Fitting a two-helix minibinder to a Streptomyces DUF4254 protein

The target is a DUF4254 domain-containing protein from Streptomyces, possibly a single domain of it: MYRPHAHREFLDHLDGYIREAKKILDAWNVYSDEHTDLDGWPYDDHAYGLRQQQRDADTAAAFENLRAGAQHLLDTADAQLPLVPAGTAQSRWIYQLGVLRDALDRLTTLHEEWLRTRDSLPADAHPGTTVFDAALAEHHAECWSYLDDWATHGHVIGEINTAARHAPSPLAPAPTTRPARTTGRTAAARR

The starting binder has 64 residues: MKEKRKLIRNAMNHFWHEFMREFQERSSKFTNPDEKEKLREEFREEFRKERAELLEELEKIFEA

Predicted structure:
């Protein structure tokens, strides 16, 4: 009882992050499309940079609920992968887990570097001061690509979990496998 | 189709992110408006070239 919902809770946090990061990125893409010329260069590069800083900060904030469970999710997916039936396994999953693991390792390193930077700032540098805010913005910018890796590829953790839970059990025949629904197959690839 | 376009868009966002970080960092070291504008023009021309090359390479990768 103490532990049986921990993995599910982490999966819920992951789904929440993916949804929120998608909203943040979609809003950024709309802004960027409206504020760049035909060659993709910003009409006002200062304003564009400030808006990009908002994307970076909001993405980092969205990840915070997931952070504590992220390593557990990766470790569990690695343990689940050999349990997935060969006909269900996707060849891309190993690559995508690798991307997620590298990104989390770098995010962990960047977090430790940020704590050292923060502690080395002048005593009067608080949130809202130029020195503090510039250092935090640089930290958020350094994180963004790795946070975006988790938004882009994080769904693979759920795919592996679902596939591992549907592994055959020879002892328990299913009463009915599926109602009459015409949705596509669960596999994303079509050949 | 939709996945291919999503991957191209993601790669372009990562390219843009790193390119603009470099421009803003180097621009912040100037106070003279003429020097900032010259740097901006140089970066804009470099951006045009690198973006076009990246898009061409991504289209080749997804052609097959």
């Amino acid at each position: 009882m103490y532990r049986p919902h921990a993995h599910r809770e982490f999966l819920d946090h992951l789904d929440g992050y993916i949804r929120e990061a998608k909203k943040i990125l979609d809003a950024w893409n709309v802004y960027s499309d409206e504020h760049t010329d035909l060659d993709g260069w910003p009409y006002d590069d200062h304003a564009y940079g400030l808006r990009q800083q908002q994307r970076d900060a909001d993405t980092a904030a969205a990840f915070e609920n997931l952070r504590a469970g992220a390593q557990h999710l990766l470790d569990t997916a690695d343990a689940q992968l050999p349990l997935v039936p060969a006909g269900t396994a996707q060849s891309r999953w190993i690559y995508q887990l690798g991307v997620l693991r590298d990104a989390l390792d770098r995010l962990t390193t960047l977090h430790e570097e940020w704590l050292r930077t923060r502690d080395s700032l002048p005593a009067d540098a608080h949130p809202g001061t130029t020195v503090f805010d510039a250092a935090l913005a640089e930290h958020h910018a350094e994180c963004w690509s790795y946070l975006d890796d988790w938004a882009t590829h994080g769904h693979v953790i759920g795919e592996i979990n679902t596939a591992a839970r549907h592994a055959p059990s020879p002892l328990a025949p299913a009463p009915t496998t599926r109602p009459a629904r015409t949705t596509g197959r669960t596999a994303a690839a079509r050949r | 189709m939709k996945e291919k376009r999503k991957l191209i868009r993601n790669a372009m966002n990562h390219f843009w992110h790193e390119f603009m970080r470099e421009f803003q960092e180097r621009s912040s070291k100037f106070t003279n408006p003429d020097e900032k504008e010259k740097l901006r023009e140089e970066f804009r021309e470099e951006f045009r070239k690198e973006r076009a090359e990246l898009l061409e390479e991504l289209e080749k990768i997804f052609e097959a």

The site spans target helices bearing Asn29, Tyr48, Arg55, Trp144 and Asp148, along with a loop from Asp37 to Pro42. Every structure and outcome here is predicted, and none rests on a binding measurement. Each variant is made from, and compared with, the best design so far, called the reference. Edits always name binder positions.

Problem: What happens when R21M in helix 1 is combined with R40H in helix 2?

Solution: The calculation has no real preference. Met21 keeps the arginine's contact with target Ala141 and Glu142 but loses its salt bridge to Glu138. His40 stays against target Trp41, loses a backbone hydrogen bond to Pro42 and meets Asp45 with a hydrogen bond instead of a salt bridge. Binder His17 gains a hydrogen bond to target Gln52, perhaps compensating. Neither edit is kept.

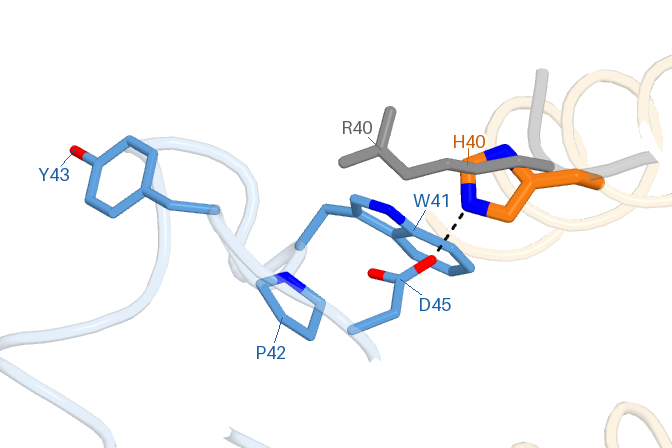
R40H near target Trp41, Pro42 and Asp45, with the old side chain gray, the new one orange and target residues blue. Here and below, any dashes link polar atoms that lie close in one sampled model; the text counts only contacts that most of the models share.

Problem: How does H17S, in the middle of helix 1, fare?

Solution: It comes out level, and His17 stays. The histidine lies against target Ala141 and Trp144 and hydrogen bonds to Arg55 and the Ala141 backbone. Serine retains only the Arg55 bond, suggesting that the ring is dispensable.

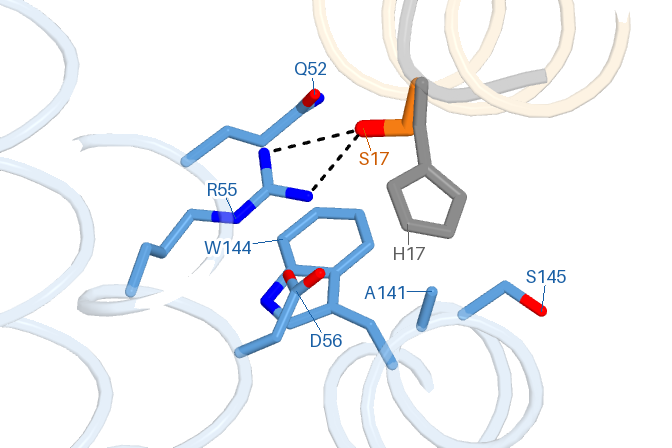
H17S with target Arg55, Ala141 and Trp144.

Problem: What does R48H do in helix 2?

Solution: The calculation disfavors it, so it is dropped. Arg48 rests against target Asp39 and forms a salt bridge with it, whereas the histidine variant cannot be placed reliably on the target. A shorter, stiffer side chain may struggle to reach this loop.

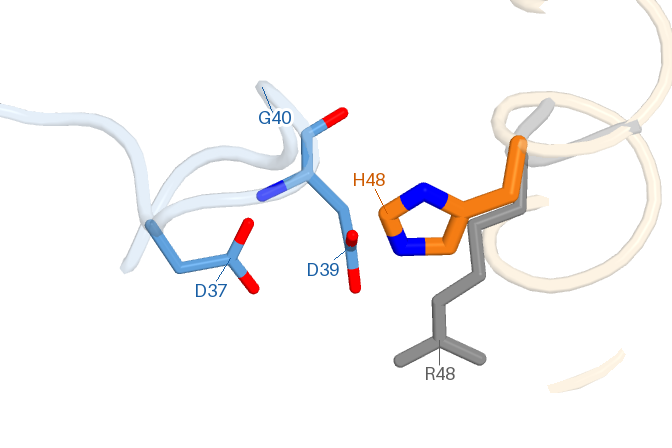
R48H, laid onto the earlier design's pose, near target Asp37, Asp39 and Gly40.

Problem: What about R51N, a turn farther along?

Solution: This edit is disfavored and discarded. Arg51 only grazes target Asp39, yet with asparagine the binder's placement becomes uncertain. So light a contact does not explain the result, though lost positive charge or asparagine's poor fit in helices could contribute.

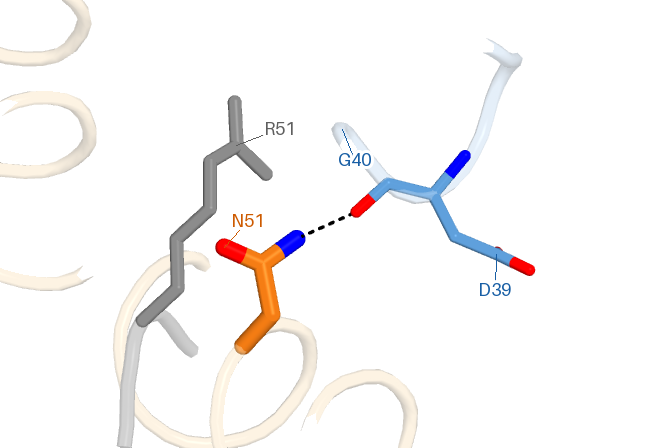
R51N beside target Asp39 and Gly40.

Problem: How does the charge reversal E25K in helix 1 compare?

Solution: It is favored by the calculation and becomes the reference. Glu25 has no lasting contact with the target, while Lys25 brushes target Glu138. Replacing a negative charge with a positive one near that carboxylate probably turns repulsion into attraction.

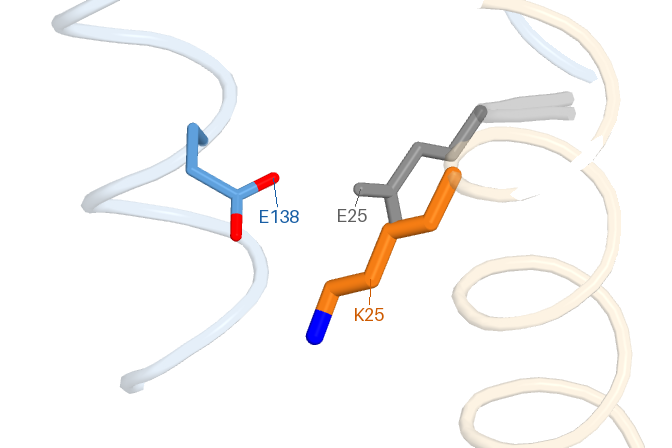
E25K and target Glu138.

Problem: What comes of adding a hydroxyl in helix 1 with F23Y?

Solution: The calculation is indifferent, and Phe23 remains. Phenylalanine skims target Asp45, whereas tyrosine hydrogen bonds to it and leans on Trp41. The new bond may only repay the cost of taking water away from the polar groups.

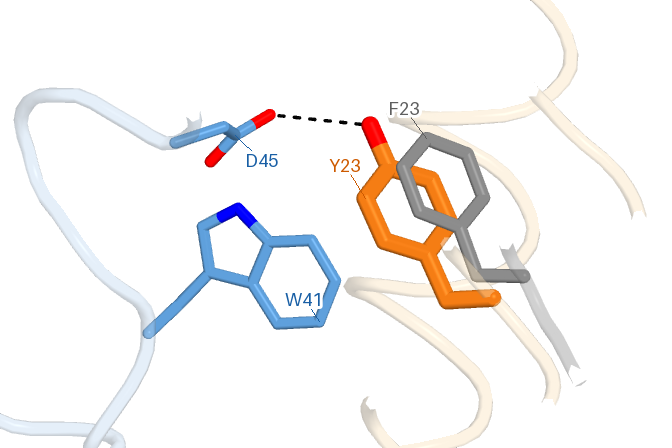
F23Y with target Trp41 and Asp45.

Problem: How does glutamine do in helix 2, as R48Q?

Solution: It ties with the reference, which keeps Arg48. Gln48 still lies against target Asp39, with a hydrogen bond replacing the salt bridge. Taken with the histidine result, this suggests that a flexible hydrogen bond donor matters more here than charge.

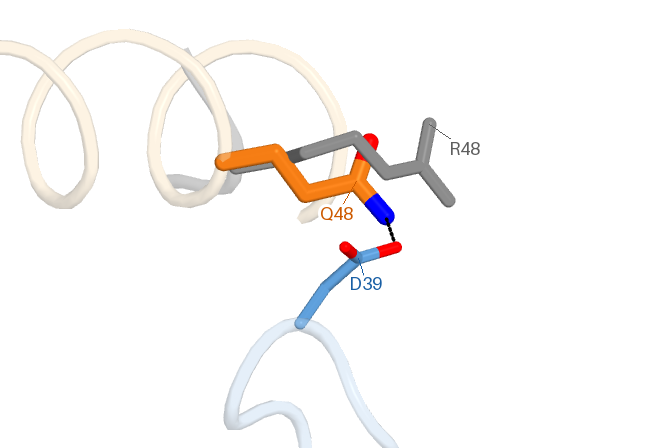
R48Q beside target Asp39.

Problem: What follows from exchanging rings in helix 1 with H14F?

Solution: The variant is strongly disfavored and set aside. His14 nestles against target Trp144, Ser145 and Asp148 and hydrogen bonds to the aspartate. With phenylalanine, no dependable binding arrangement emerges. A larger, nonpolar ring cannot make that bond and may crowd the carboxylate.

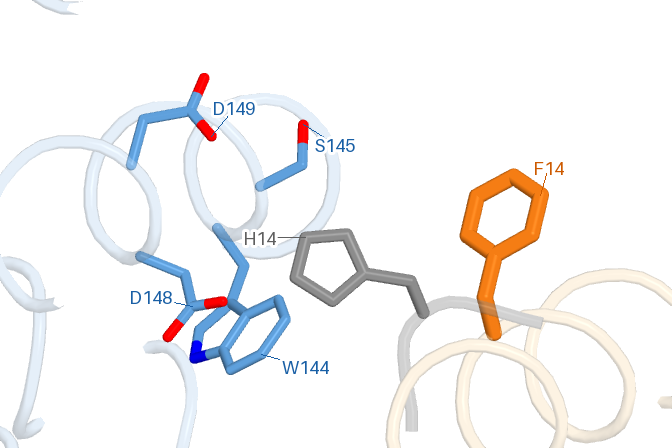
H14F among target Trp144, Ser145, Asp148 and Asp149.

Problem: What is the effect of F23P in helix 1?

Solution: It is disfavored, and the reference stands. Phe23 has only a glancing contact with target Asp45, but the proline variant's position on the target is in doubt. Proline lacks the backbone NH a helix needs, so a distorted helix is a likely cause.

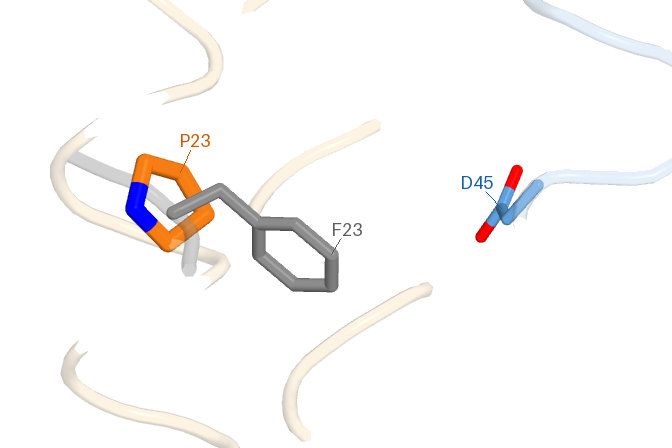
F23P near target Asp45.

Problem: Does E18Q, which removes a charge from helix 1, matter?

Solution: The calculation registers little change, and the edit is not taken up. Glu18 just reaches target Ser145, and Gln18 makes no consistent contact, as might be expected of a peripheral position.

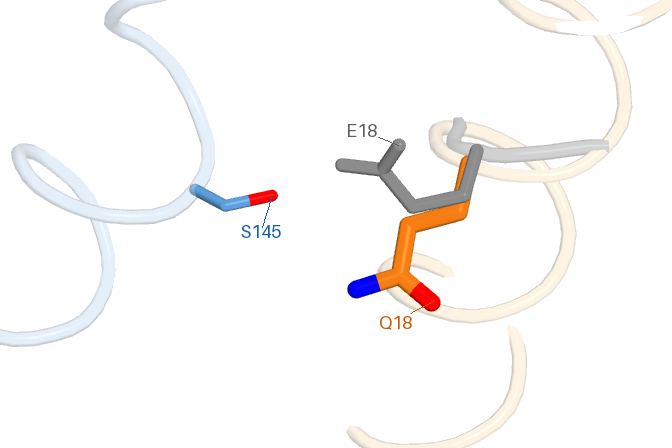
E18Q and target Ser145.

Problem: How do R5K and M20F, both in helix 1, fare together?

Solution: The pair is strongly favored and gives the new reference. Position 5 has no persistent target contact with either side chain. Met20 merely grazes target Trp41, while Phe20 settles against Pro42, Asp45, Tyr48 and Gly49. Elsewhere, binder Trp16 gains a hydrogen bond to target Tyr48, binder Phe19 meets target Trp41, and binder Lys25 forms a salt bridge with target Glu138. A flat ring filling the space by the glycine is a plausible explanation, but neither edit is tested alone.

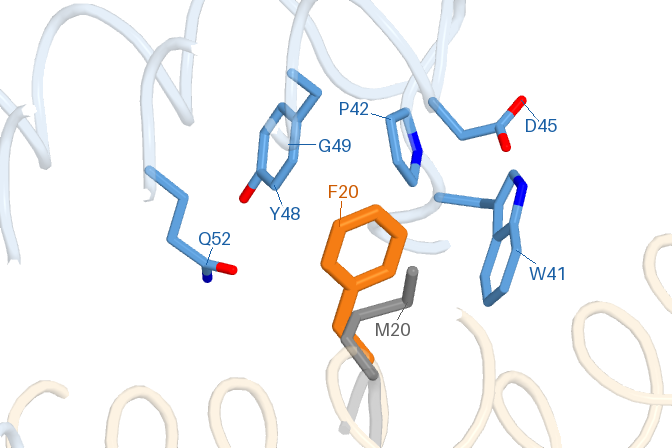
M20F with target Trp41, Pro42, Asp45, Tyr48 and Gly49.

Problem: What does H14Q do in helix 1?

Solution: It is neither favored nor disfavored, so His14 stays. Glutamine gives up the histidine's close fit against target Ser145 and Asp148, but still touches Trp144, keeps the Asp148 hydrogen bond and adds one to Asp149. Set beside phenylalanine, it implies that hydrogen bonding counts for more here than a ring.

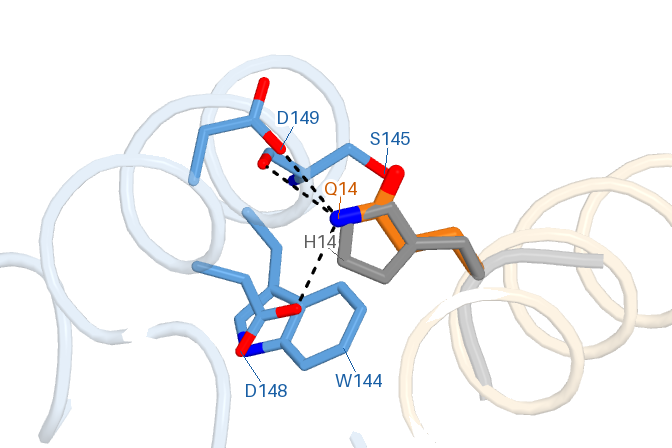
H14Q with target Trp144, Ser145, Asp148 and Asp149.

Problem: What happens when W16Q shrinks a side chain in helix 1?

Solution: The calculation favors it, and it joins the reference. Trp16 lies against target Trp41, Pro42 and Tyr48, hydrogen bonding to the tyrosine. Gln16 still touches Tyr48 but hydrogen bonds to Gln52, and binder Phe43 loses contact with target Trp41. The contacts alone do not explain the gain, although a slimmer residue may sit more easily one turn from binder Phe20.

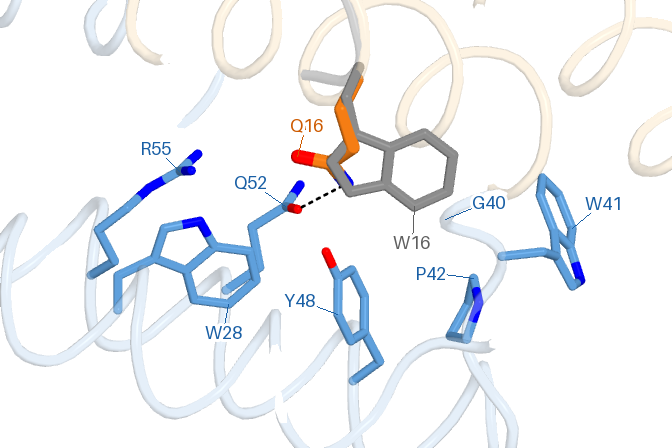
W16Q with target Trp41, Pro42, Tyr48 and Gln52.

Problem: What do N13H and F23R in helix 1 do in combination?

Solution: They are heavily disfavored, and both are dropped. His13 keeps the asparagine's hydrogen bond to target Asn29 and adds contact with Leu25 and Trp144. Arg23 loses the phenylalanine's hold on target Trp41 and Asp45.

Other contacts shift too. Binder Asn10 gains a hydrogen bond to target Asp148 and contact with Thr152, and binder His17 bonds to target Gln52. Meanwhile binder Arg9 loses a hydrogen bond to target Asn29, and binder Gln16 and Phe20 lose target Tyr48 and Asp45, respectively. The helix may be sitting differently, but neither edit can be singled out.

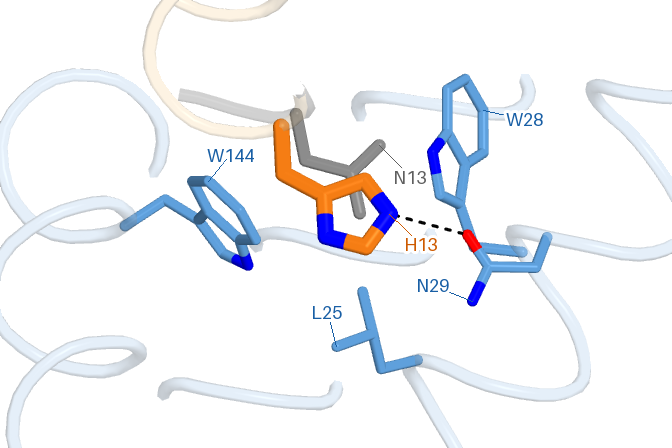
N13H among target Leu25, Trp28, Asn29 and Trp144.

Problem: How does N10S in helix 1 do alongside E59I in helix 2?

Solution: The calculation rates the pair about even with the reference, and neither is adopted. Asn10 lightly touches target Thr152, whereas Ser10 hydrogen bonds to Asp148. Position 59 makes no regular target contact before or after. Binder Lys6 picks up target Thr152 while binder Arg51 lets go of target Asp39, so gains and losses may cancel.

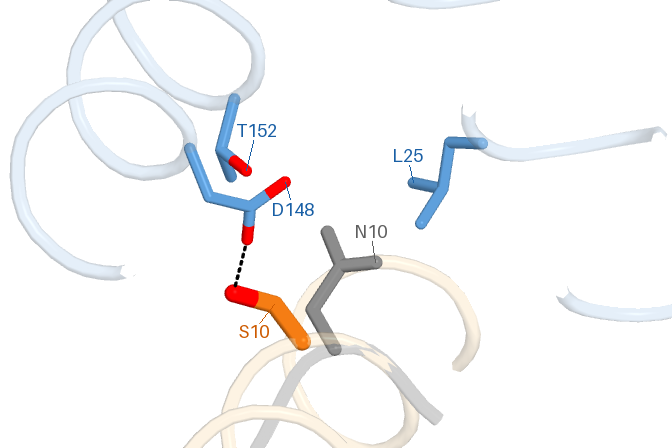
N10S with target Leu25, Asp148 and Thr152.

The best design carries R5K, W16Q, M20F and E25K: MKEKKKLIRNAMNHFQHEFFREFQKRSSKFTNPDEKEKLREEFREEFRKERAELLEELEKIFEA

It is strongly favored over the start, and its interface is predicted with confidence.

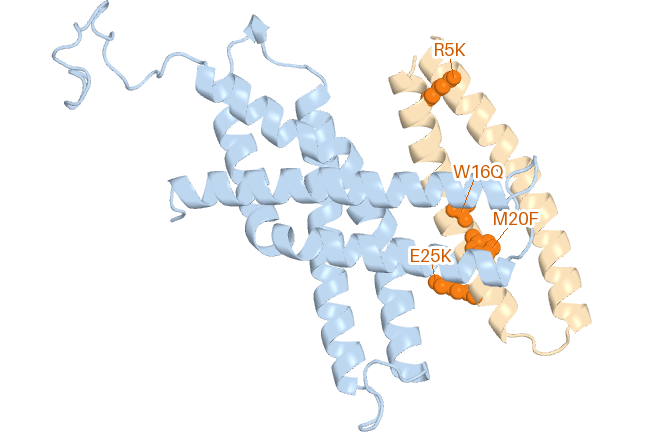
The final complex, with the target pale blue, the binder pale orange and side chains that differ from the start as orange spheres.

For this target, the predictions favor an aromatic core with polar surroundings. Binder Phe20, introduced together with Lys5, covers the patch from target Pro42 to Gly49, while binder Phe19, Phe23 and Phe47 gather around target Trp41. Position 23 also accepts tyrosine. With Phe20 present, position 16 does better with glutamine, reaching target Gln52, than with tryptophan.

Binder position 14 suits a hydrogen bond donor for target Asp148, either histidine or glutamine. Position 17 bonds to target Arg55 as histidine or serine, and binder Asn13 pairs with target Asn29.

Around the acidic rim, the favored design places binder Arg9 at target Asp33, Arg21 and Lys25 at Glu138, Arg40 at Asp45, Arg44 at Asp37, and Arg48 and Arg51 at Asp39. Not every charge appears essential, since glutamine serves at 48 and R21M with R40H is tolerated.

The predictions argue against phenylalanine at binder position 14, proline at 23, glutamate at 25, histidine at 48, asparagine at 51, and the pairing of His13 with Arg23.